Side-chain changes in a minibinder against a response regulator receiver domain

The target was a response regulator receiver domain protein from Roseimaritima ulvae; the sequence used may be only one domain of it.

Target: MVTNRVVRTVIVDAQLDAYRALPLGEAESSGLTLLDSGRAALQHSAIEPIEQWLINIHLPDMSGLELFRMLHTRHPKARFVLVGDVYQAEEERQTRTWGAAGYLCKPPQAWWLEPLQAEQRSDDGHPGISKPQSASPHRRQQS

Starting binder, 81 residues: MSRKLTAVLRRVKDPNGEERYRVEFYLDDELLSQIELDGDVSEEEIAEAIRDHAEMLKAMKLGADVELTVEDDLELPVELR

The predicted pose of the binder on its target:
């Protein structure tokens, strides 16, 4: 049975028409806010808690990676996905290094906005020597 | 049970006629994602991009029980598999 939970999602992208054209269900549509700048995103984040952010790296007023870092610091439990207009390996690497949940490239797909259920337990940290505060600090277990 | 993520590598042309690579990622028979790379990237760079993007898709949506298979019209190094 599919959950009907509404996940509050914000998309930050200067080109919003492709997202408006997606064939979204009611739950996805009702939880979706579209913003066209980093400043708008920062203002919005101060008003209500957002569970998921999709942020285009190329925003008109700031880098989406810089926006991600600012928002991530204030909202460490929110899920962040970075969006590229065209695939760039460096952007995917930076996204992973900085601890975002993922990197996707246009054109947008409806599944981008589904409630993400593939949250991995950060678990035993096998691949994670990455910089983020990986959930690999299993000090409690290894005392 | 393992599902298969298939990366299909193709050579394509951009609107300016310059050659590029496109990788289409299918989960079973459904197109899930695609990326494009400059035509001048090395085979090692192509392999790395495919593996990195597949790992990202696993982390975002697919979970750990997904095996990557690469199919191509090109002669790529075996280690892409």
């Amino acid at each position: 049975m599919v959950t009907n939970r509404v996940v509050r999602t914000v998309i930050v992208d200067a080109q919003l028409d492709a997202y408006r054209a997606l064939p979204l269900g009611e739950a996805e549509s009702s939880g979706l806010t579209l913003l066209d700048s980093g400043r708008a995103a920062l203002q919005h984040s101060a008003i209500e808690p957002i569970e998921q952010w999709l942020i285009n790296i190329h925003l008109p007023d700031m880098s989406g990676l810089e926006l991600f870092r600012m928002l991530h610091t204030r909202h460490p439990k929110a899920r962040f996905v970075l969006v590229g207009d065209v695939y760039q390996a460096e952007e995917e690497r930076q996204t992973r290094t900085w601890g975002a949940a993922g990197y996707l490239c246009k054109p947008p797909q409806a599944w981008w906005l589904e409630p993400l259920q593939a949250e991995q337990r950060s678990d035993d940290g096998h691949p994670g020597i990455s910089k983020p505060q990986s959930a690999s600090p299993h000090r409690r277990q290894q005392s | 049970m393992s599902r298969k993520l298939t990366a299909v590598l193709r050579r394509v042309k951009d609107p300016n006629g310059e050659e590029r690579y496109r990788v289409e990622f299918y989960l079973d028979d459904e197109l899930l994602s695609q990326i494009e790379l400059d035509g001048d990237v090395s085979e090692e760079e192509i392999a790395e991009a495919i593996r990195d993007h597949a790992e990202m898709l696993k982390a975002m949506k697919l979970g750990a029980d997904v095996e990557l298979t690469v199919e191509d019209d090109l002669e790529l190094p075996v280690e892409l598999r």

The site ran from the target's Y87 and helical E92, across the strand bearing G102, Y103 and L104, to W111 and E114. The binder met it with its first helix and third strand. All structures and outcomes here were predicted by computation, and none was measured. Every mutation was made in the binder, on the current lead, which at first was the starting design.

1. The first mutant combined M56I, A59M and K61E in the helix. M56 had packed against target G102 and Y103, A59 had grazed target A118, and K61 had rested on target W111 while forming a salt bridge with target E114. The combination was computed to be strongly unfavorable, and no reliable pose emerged. A glutamate facing E114 would replace attraction with repulsion, though the other mutations may also have contributed.

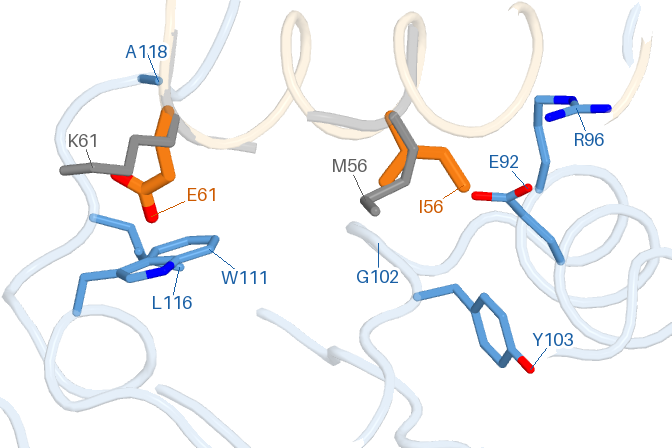
M56I and K61E overlaid on the earlier pose near target G102, Y103 and W111, with old side chains gray, new ones orange and target residues blue. Throughout, dashed lines are the polar contacts of just the one model drawn; some don't hold up in repeat predictions, and the text doesn't count them.

2. L32F, A49I and L57A came next. Strand residue L32 and helix residue L57 had both packed on target W111, L32 also making a backbone hydrogen bond to it, while A49 lay against target Y87. The computed effect was unfavorable, with an uncertain pose. Enlarging one leucine and shortening the other may have spoiled the fit around the tryptophan.

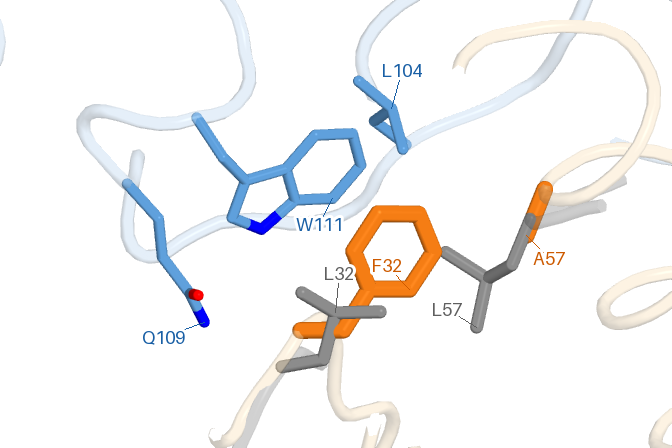
L32F and L57A with target L104, Q109 and W111.

3. I35Q, M56A and G63E altered a strand residue packed on target Y87, the methionine over target G102 and Y103, and a loop glycine just reaching target A118. This mutant was computed to be highly unfavorable and could not be placed with confidence. Loss of nonpolar surface at two contact points was a plausible cause.

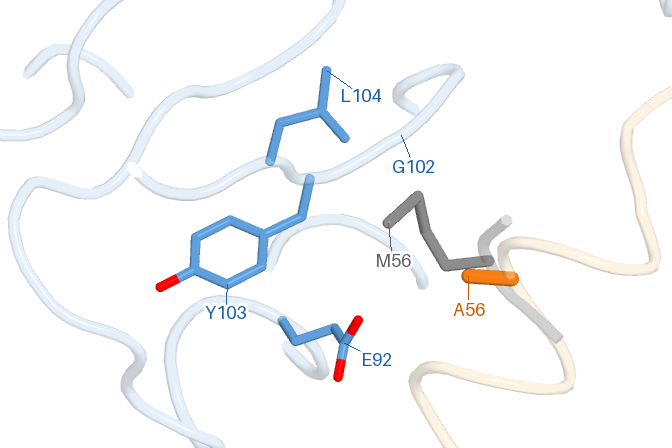
M56A overlaid on the earlier pose beside target G102, Y103 and L104.

4. D52A and A59G trimmed two helix residues at the margin, D52 having brushed target E92 and R96, and A59 target A118. The computed effect was essentially neutral, and the current lead was kept. In a shifted pose, A52 still skimmed the same pair and G59 made no lasting contact, suggesting that neither original side chain contributed much.

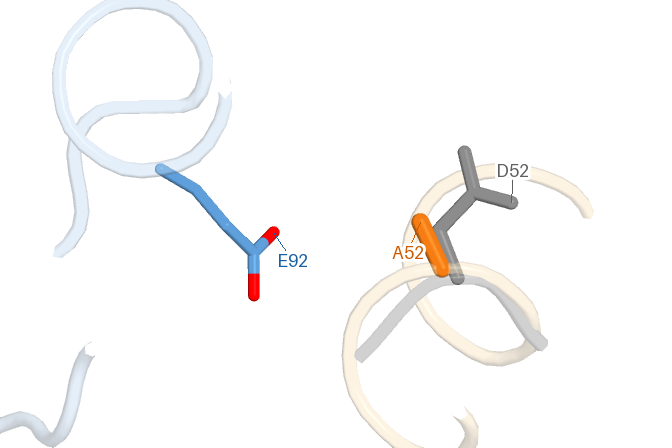
D52A near target E92, with the old binder overlaid on the new pose.

5. L32I and L57A changed both leucines that packed on target W111. Together they were computed to be very unfavorable, leaving no dependable pose. Alanine has little reach and isoleucine branches close to the backbone, so the indole ring probably lost well-fitted cover.

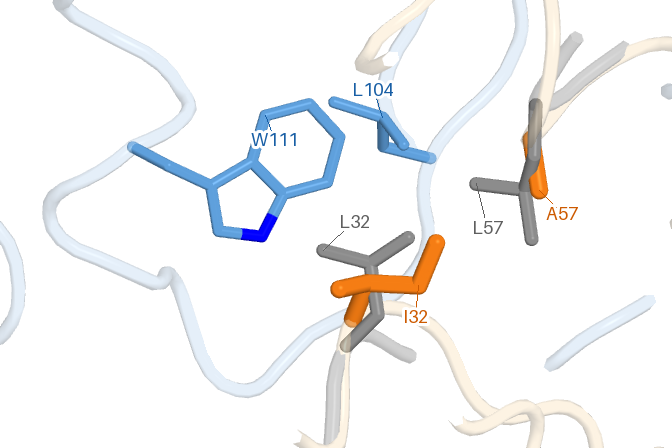
L32I and L57A overlaid on the earlier pose with target L104 and W111.

6. L32D put a carboxylate in place of the leucine on target W111, and A49L enlarged the alanine on target Y87. Here the computed result was strongly unfavorable, and the binder's placement was uncertain. Either a charge against the indole or crowding at the tyrosine could have been responsible.

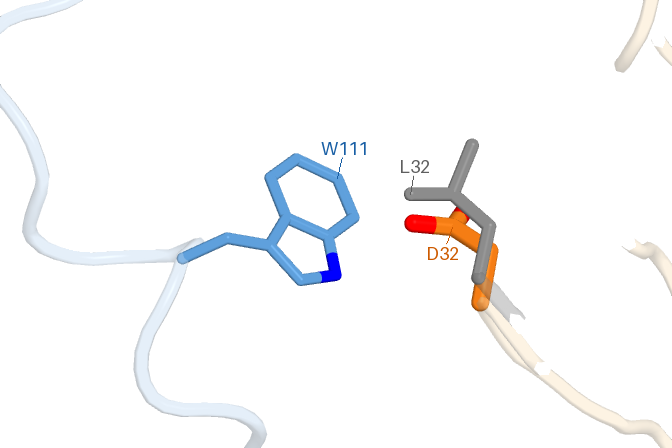
L32D overlaid on the earlier pose beside target W111.

7. E36Q, at a strand position that grazed target Y87, was joined by M56W and K61E, at the contacts with target G102 and Y103 and with target W111 and E114. The set was computed to be markedly unfavorable and gave no trustworthy pose. The charge reversal was again suspect, and a rigid tryptophan may not have fitted where flexible methionine had.

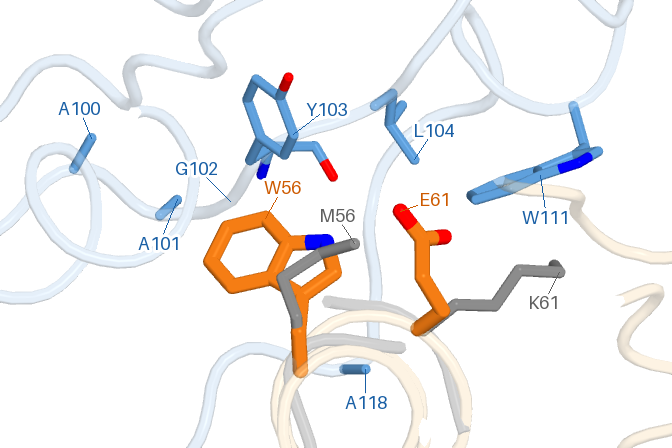
M56W and K61E overlaid on the earlier pose near target G102, Y103 and W111.

8. I35S replaced the isoleucine on target Y87, while D52E lengthened the acid lightly touching target E92 and R96. This pair was computed to be highly unfavorable, with no reliable pose. Since position 52 had seemed to contribute little, lost packing on the tyrosine was the likelier cause, although a longer acid might also have been repelled by E92.

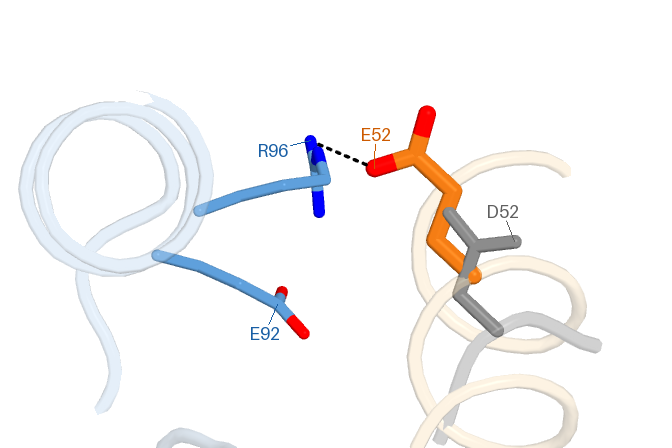
D52E with target E92 and R96.

9. I35V, D52E and M56R shortened the side chain on target Y87, extended the one near target E92 and R96, and placed a charge at the contact with target G102 and Y103. The outcome was computed to be unfavorable, and the pose was again doubtful. Arginine may have been costly to bury, but its effect was not isolated.

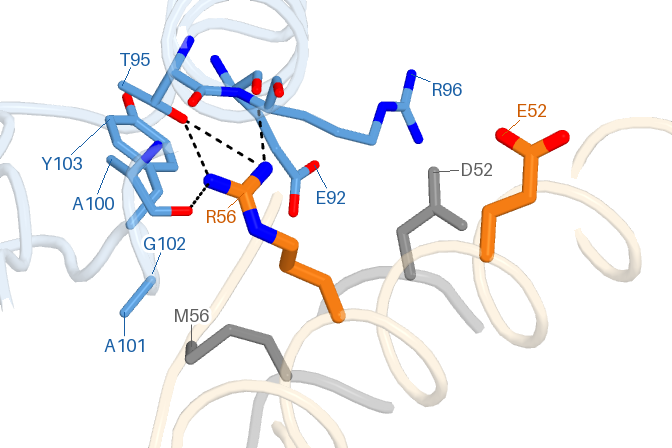
M56R and D52E with target E92, R96, G102 and Y103.

10. L31F and Q34R lay in the strand, where L31 had no steady target contact and Q34 only brushed target C105. The pair was computed to be favorable and became the current lead. F31 packed on target Q109, and R34 lightly touched target Y87, C105, K106 and P107. Meanwhile, L37 and A49 lost their packing on target Y87, as did M56 on target Y103. The longer side chains seemingly compensated by reaching the target's loop.

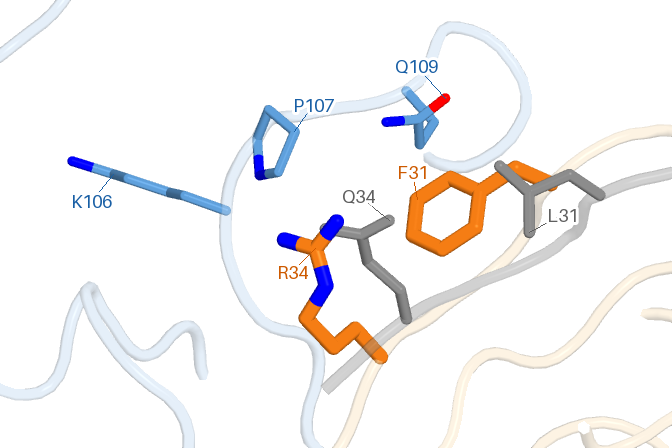
Q34R and L31F with target K106, P107 and Q109.

11. S33N alone changed a strand serine in slight contact with target L104. It was computed to be favorable and was carried forward. The pose shifted, and N33 packed on target L104 and C105 and hydrogen-bonded to the C105 backbone. The amide apparently reached a main-chain partner too distant for serine.

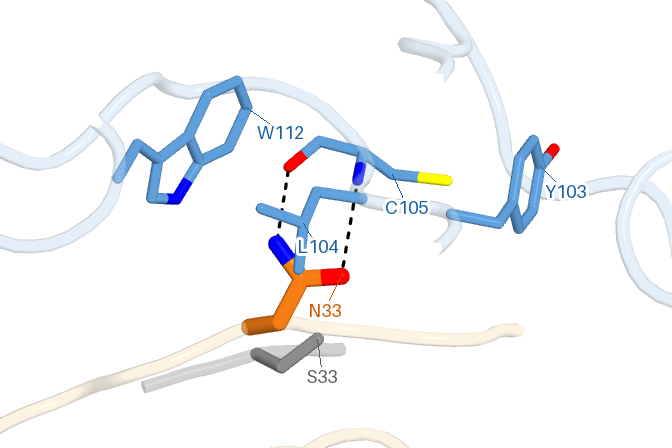
S33N with target Y103, L104, C105 and W112.

12. L32I revisited the leucine on target W111, and L37Y replaced a strand leucine now only grazing target Y87. The computed effect was strongly unfavorable. In the altered pose, Y37 hydrogen-bonded to target Y87 and packed on it and on target A89. I32 still packed on W111 but lacked the backbone hydrogen bond, and K61 traded its salt bridge with target E114 for packing on target L116. These losses presumably outweighed the gains.

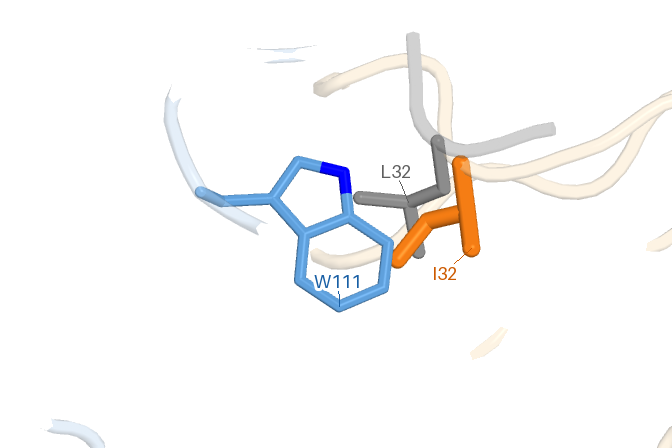
L32I beside target W111.

13. K58I, M60L and D73A were made together. Of the original residues, only helix residue M60 had steady target contacts, with V81, L104 and W111. This mutant was computed to be favorable and took over as the current lead. In a shifted pose, L60 kept all three contacts and added target A101, while I58 and A73 stayed clear of the target. Leucine may have filled this nonpolar patch better, though indirect effects of the other mutations remained possible.

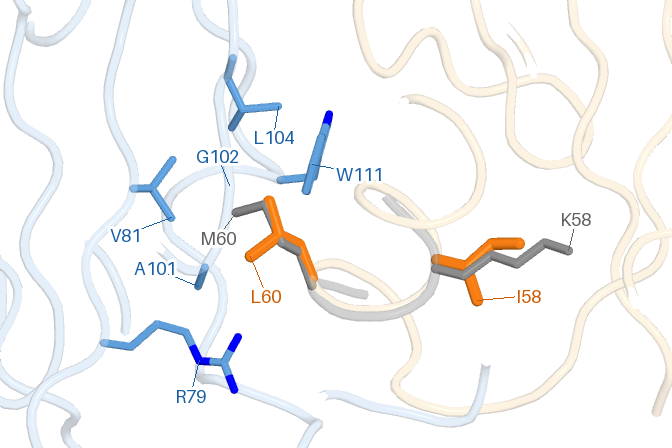
M60L and K58I with target V81, A101, L104 and W111, the old binder overlaid on the new pose.

14. L32D, E36D and L60I changed the leucine on target W111, the glutamate grazing target Y87, and the leucine on target V81, A101, L104 and W111. They were computed to be very unfavorable. The binder moved: D32 gained a hydrogen bond to W111, D36 still grazed Y87, and A49 and H53 gained packing on target Y87 and Y103, respectively. However, I60 kept only L104 of its four partners, adding a backbone hydrogen bond with target Q117, and N33 lost its L104 packing and its bond to target C105. The new polar contacts probably could not offset these losses.

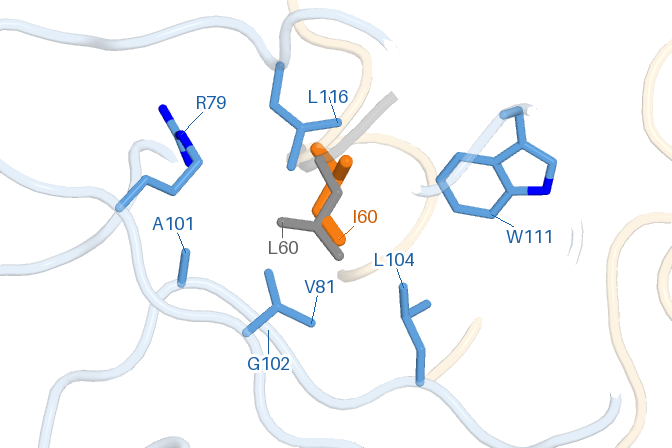
L60I with target V81, A101, L104 and W111.

15. L32R by itself replaced the leucine that packed on and hydrogen-bonded to target W111. This single change was computed to be strongly unfavorable. R32 preserved both interactions, but in the shifted pose L60 came off W111, and K61 left its salt bridge with target E114 to pack on target L116. Leucine's shape thus appeared to help keep the neighboring helix seated.

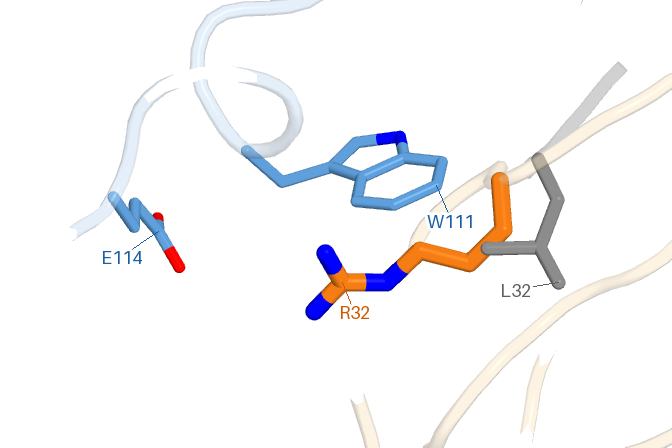
L32R with target W111 and E114.

16. H53N replaced the helix histidine that both hydrogen-bonded to and packed on target E92. The mutation was computed to be highly unfavorable. The pose moved, and N53 retained the hydrogen bond but not the packing, implying that the ring's bulk mattered beyond its polar contact.

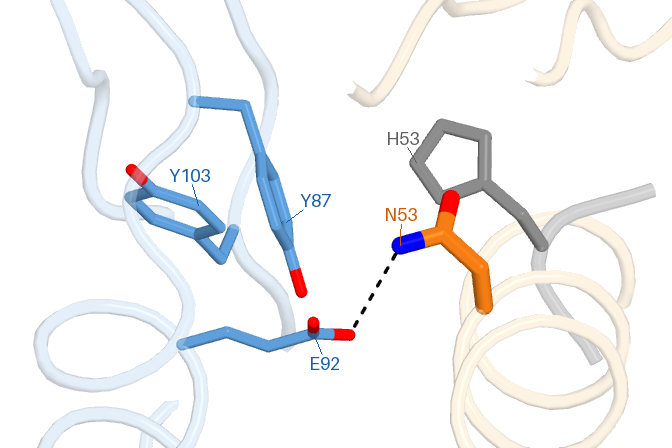
H53N with target Y87, E92 and Y103.

17. L32M, at the contact with target W111, was paired with A59D, where the alanine now brushed target R121. The computed effect was unfavorable. With the pose shifted, M32 kept the packing and backbone hydrogen bond, and D59 grazed target R79. These contacts offered no clear explanation.

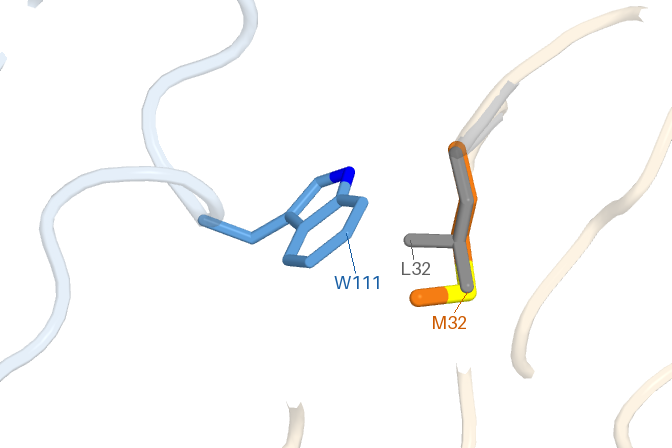
L32M beside target W111, with the old binder overlaid on the new pose.

18. E36D and L37I changed adjacent strand residues, each in slight contact with target Y87. The pair was computed to be favorable and was adopted. As the pose adjusted, I37 and A49 packed on Y87 and H53 on target Y103, while D36 remained peripheral and M56 lost packing on target L104. Isoleucine suits strands and may have fitted the tyrosine better, though its contribution was not separated from that of E36D.

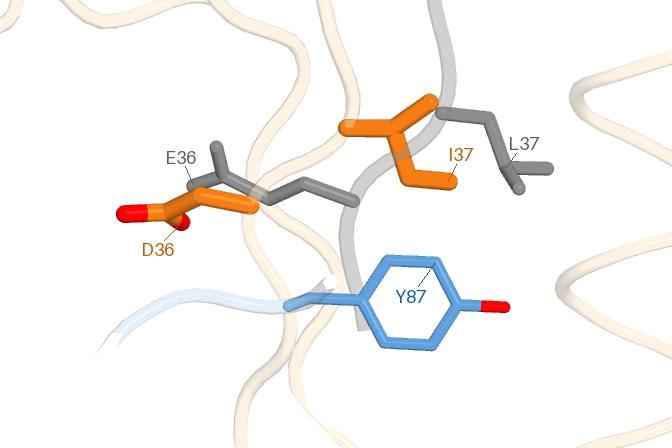
L37I and E36D beside target Y87.

The best design carried L31F, S33N, Q34R, E36D, L37I, K58I, M60L and D73A. It was computed to be far more favorable than the start, with a confidently predicted interface.

Final binder: MSRKLTAVLRRVKDPNGEERYRVEFYLDDEFLNRIDIDGDVSEEEIAEAIRDHAEMLIALKLGADVELTVEDALELPVELR

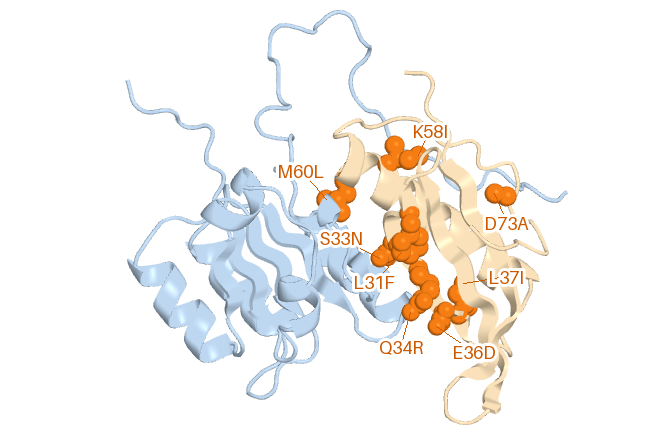
The final complex, with the target pale blue, the binder pale orange and side chains that differ from the start as orange spheres.

The predictions favored nonpolar cover for the target's two prominent aromatic residues: binder L32, L57, L60 and K61 around W111, and binder I35, I37 and A49 around Y87. Between them, binder L60 also covered target V81, A101 and L104, and binder M56 lay on target G102 and Y103. The favored polar contacts were binder N33 to the backbone of target C105, the ring of binder H53 to target E92, and binder K61 to target E114. At the edge, the long side chains of binder F31 and R34 reached target Q109 and P107.

The clearest changes to avoid, on these predictions, were arginine at binder position 32 and asparagine at 53. Every mutant that replaced L32, I35, A49, M56, L57 or K61 was computed to be unfavorable, although nearly all carried several mutations. Extra hydrogen bonds did not rescue mutants that disturbed the established contacts around target W111.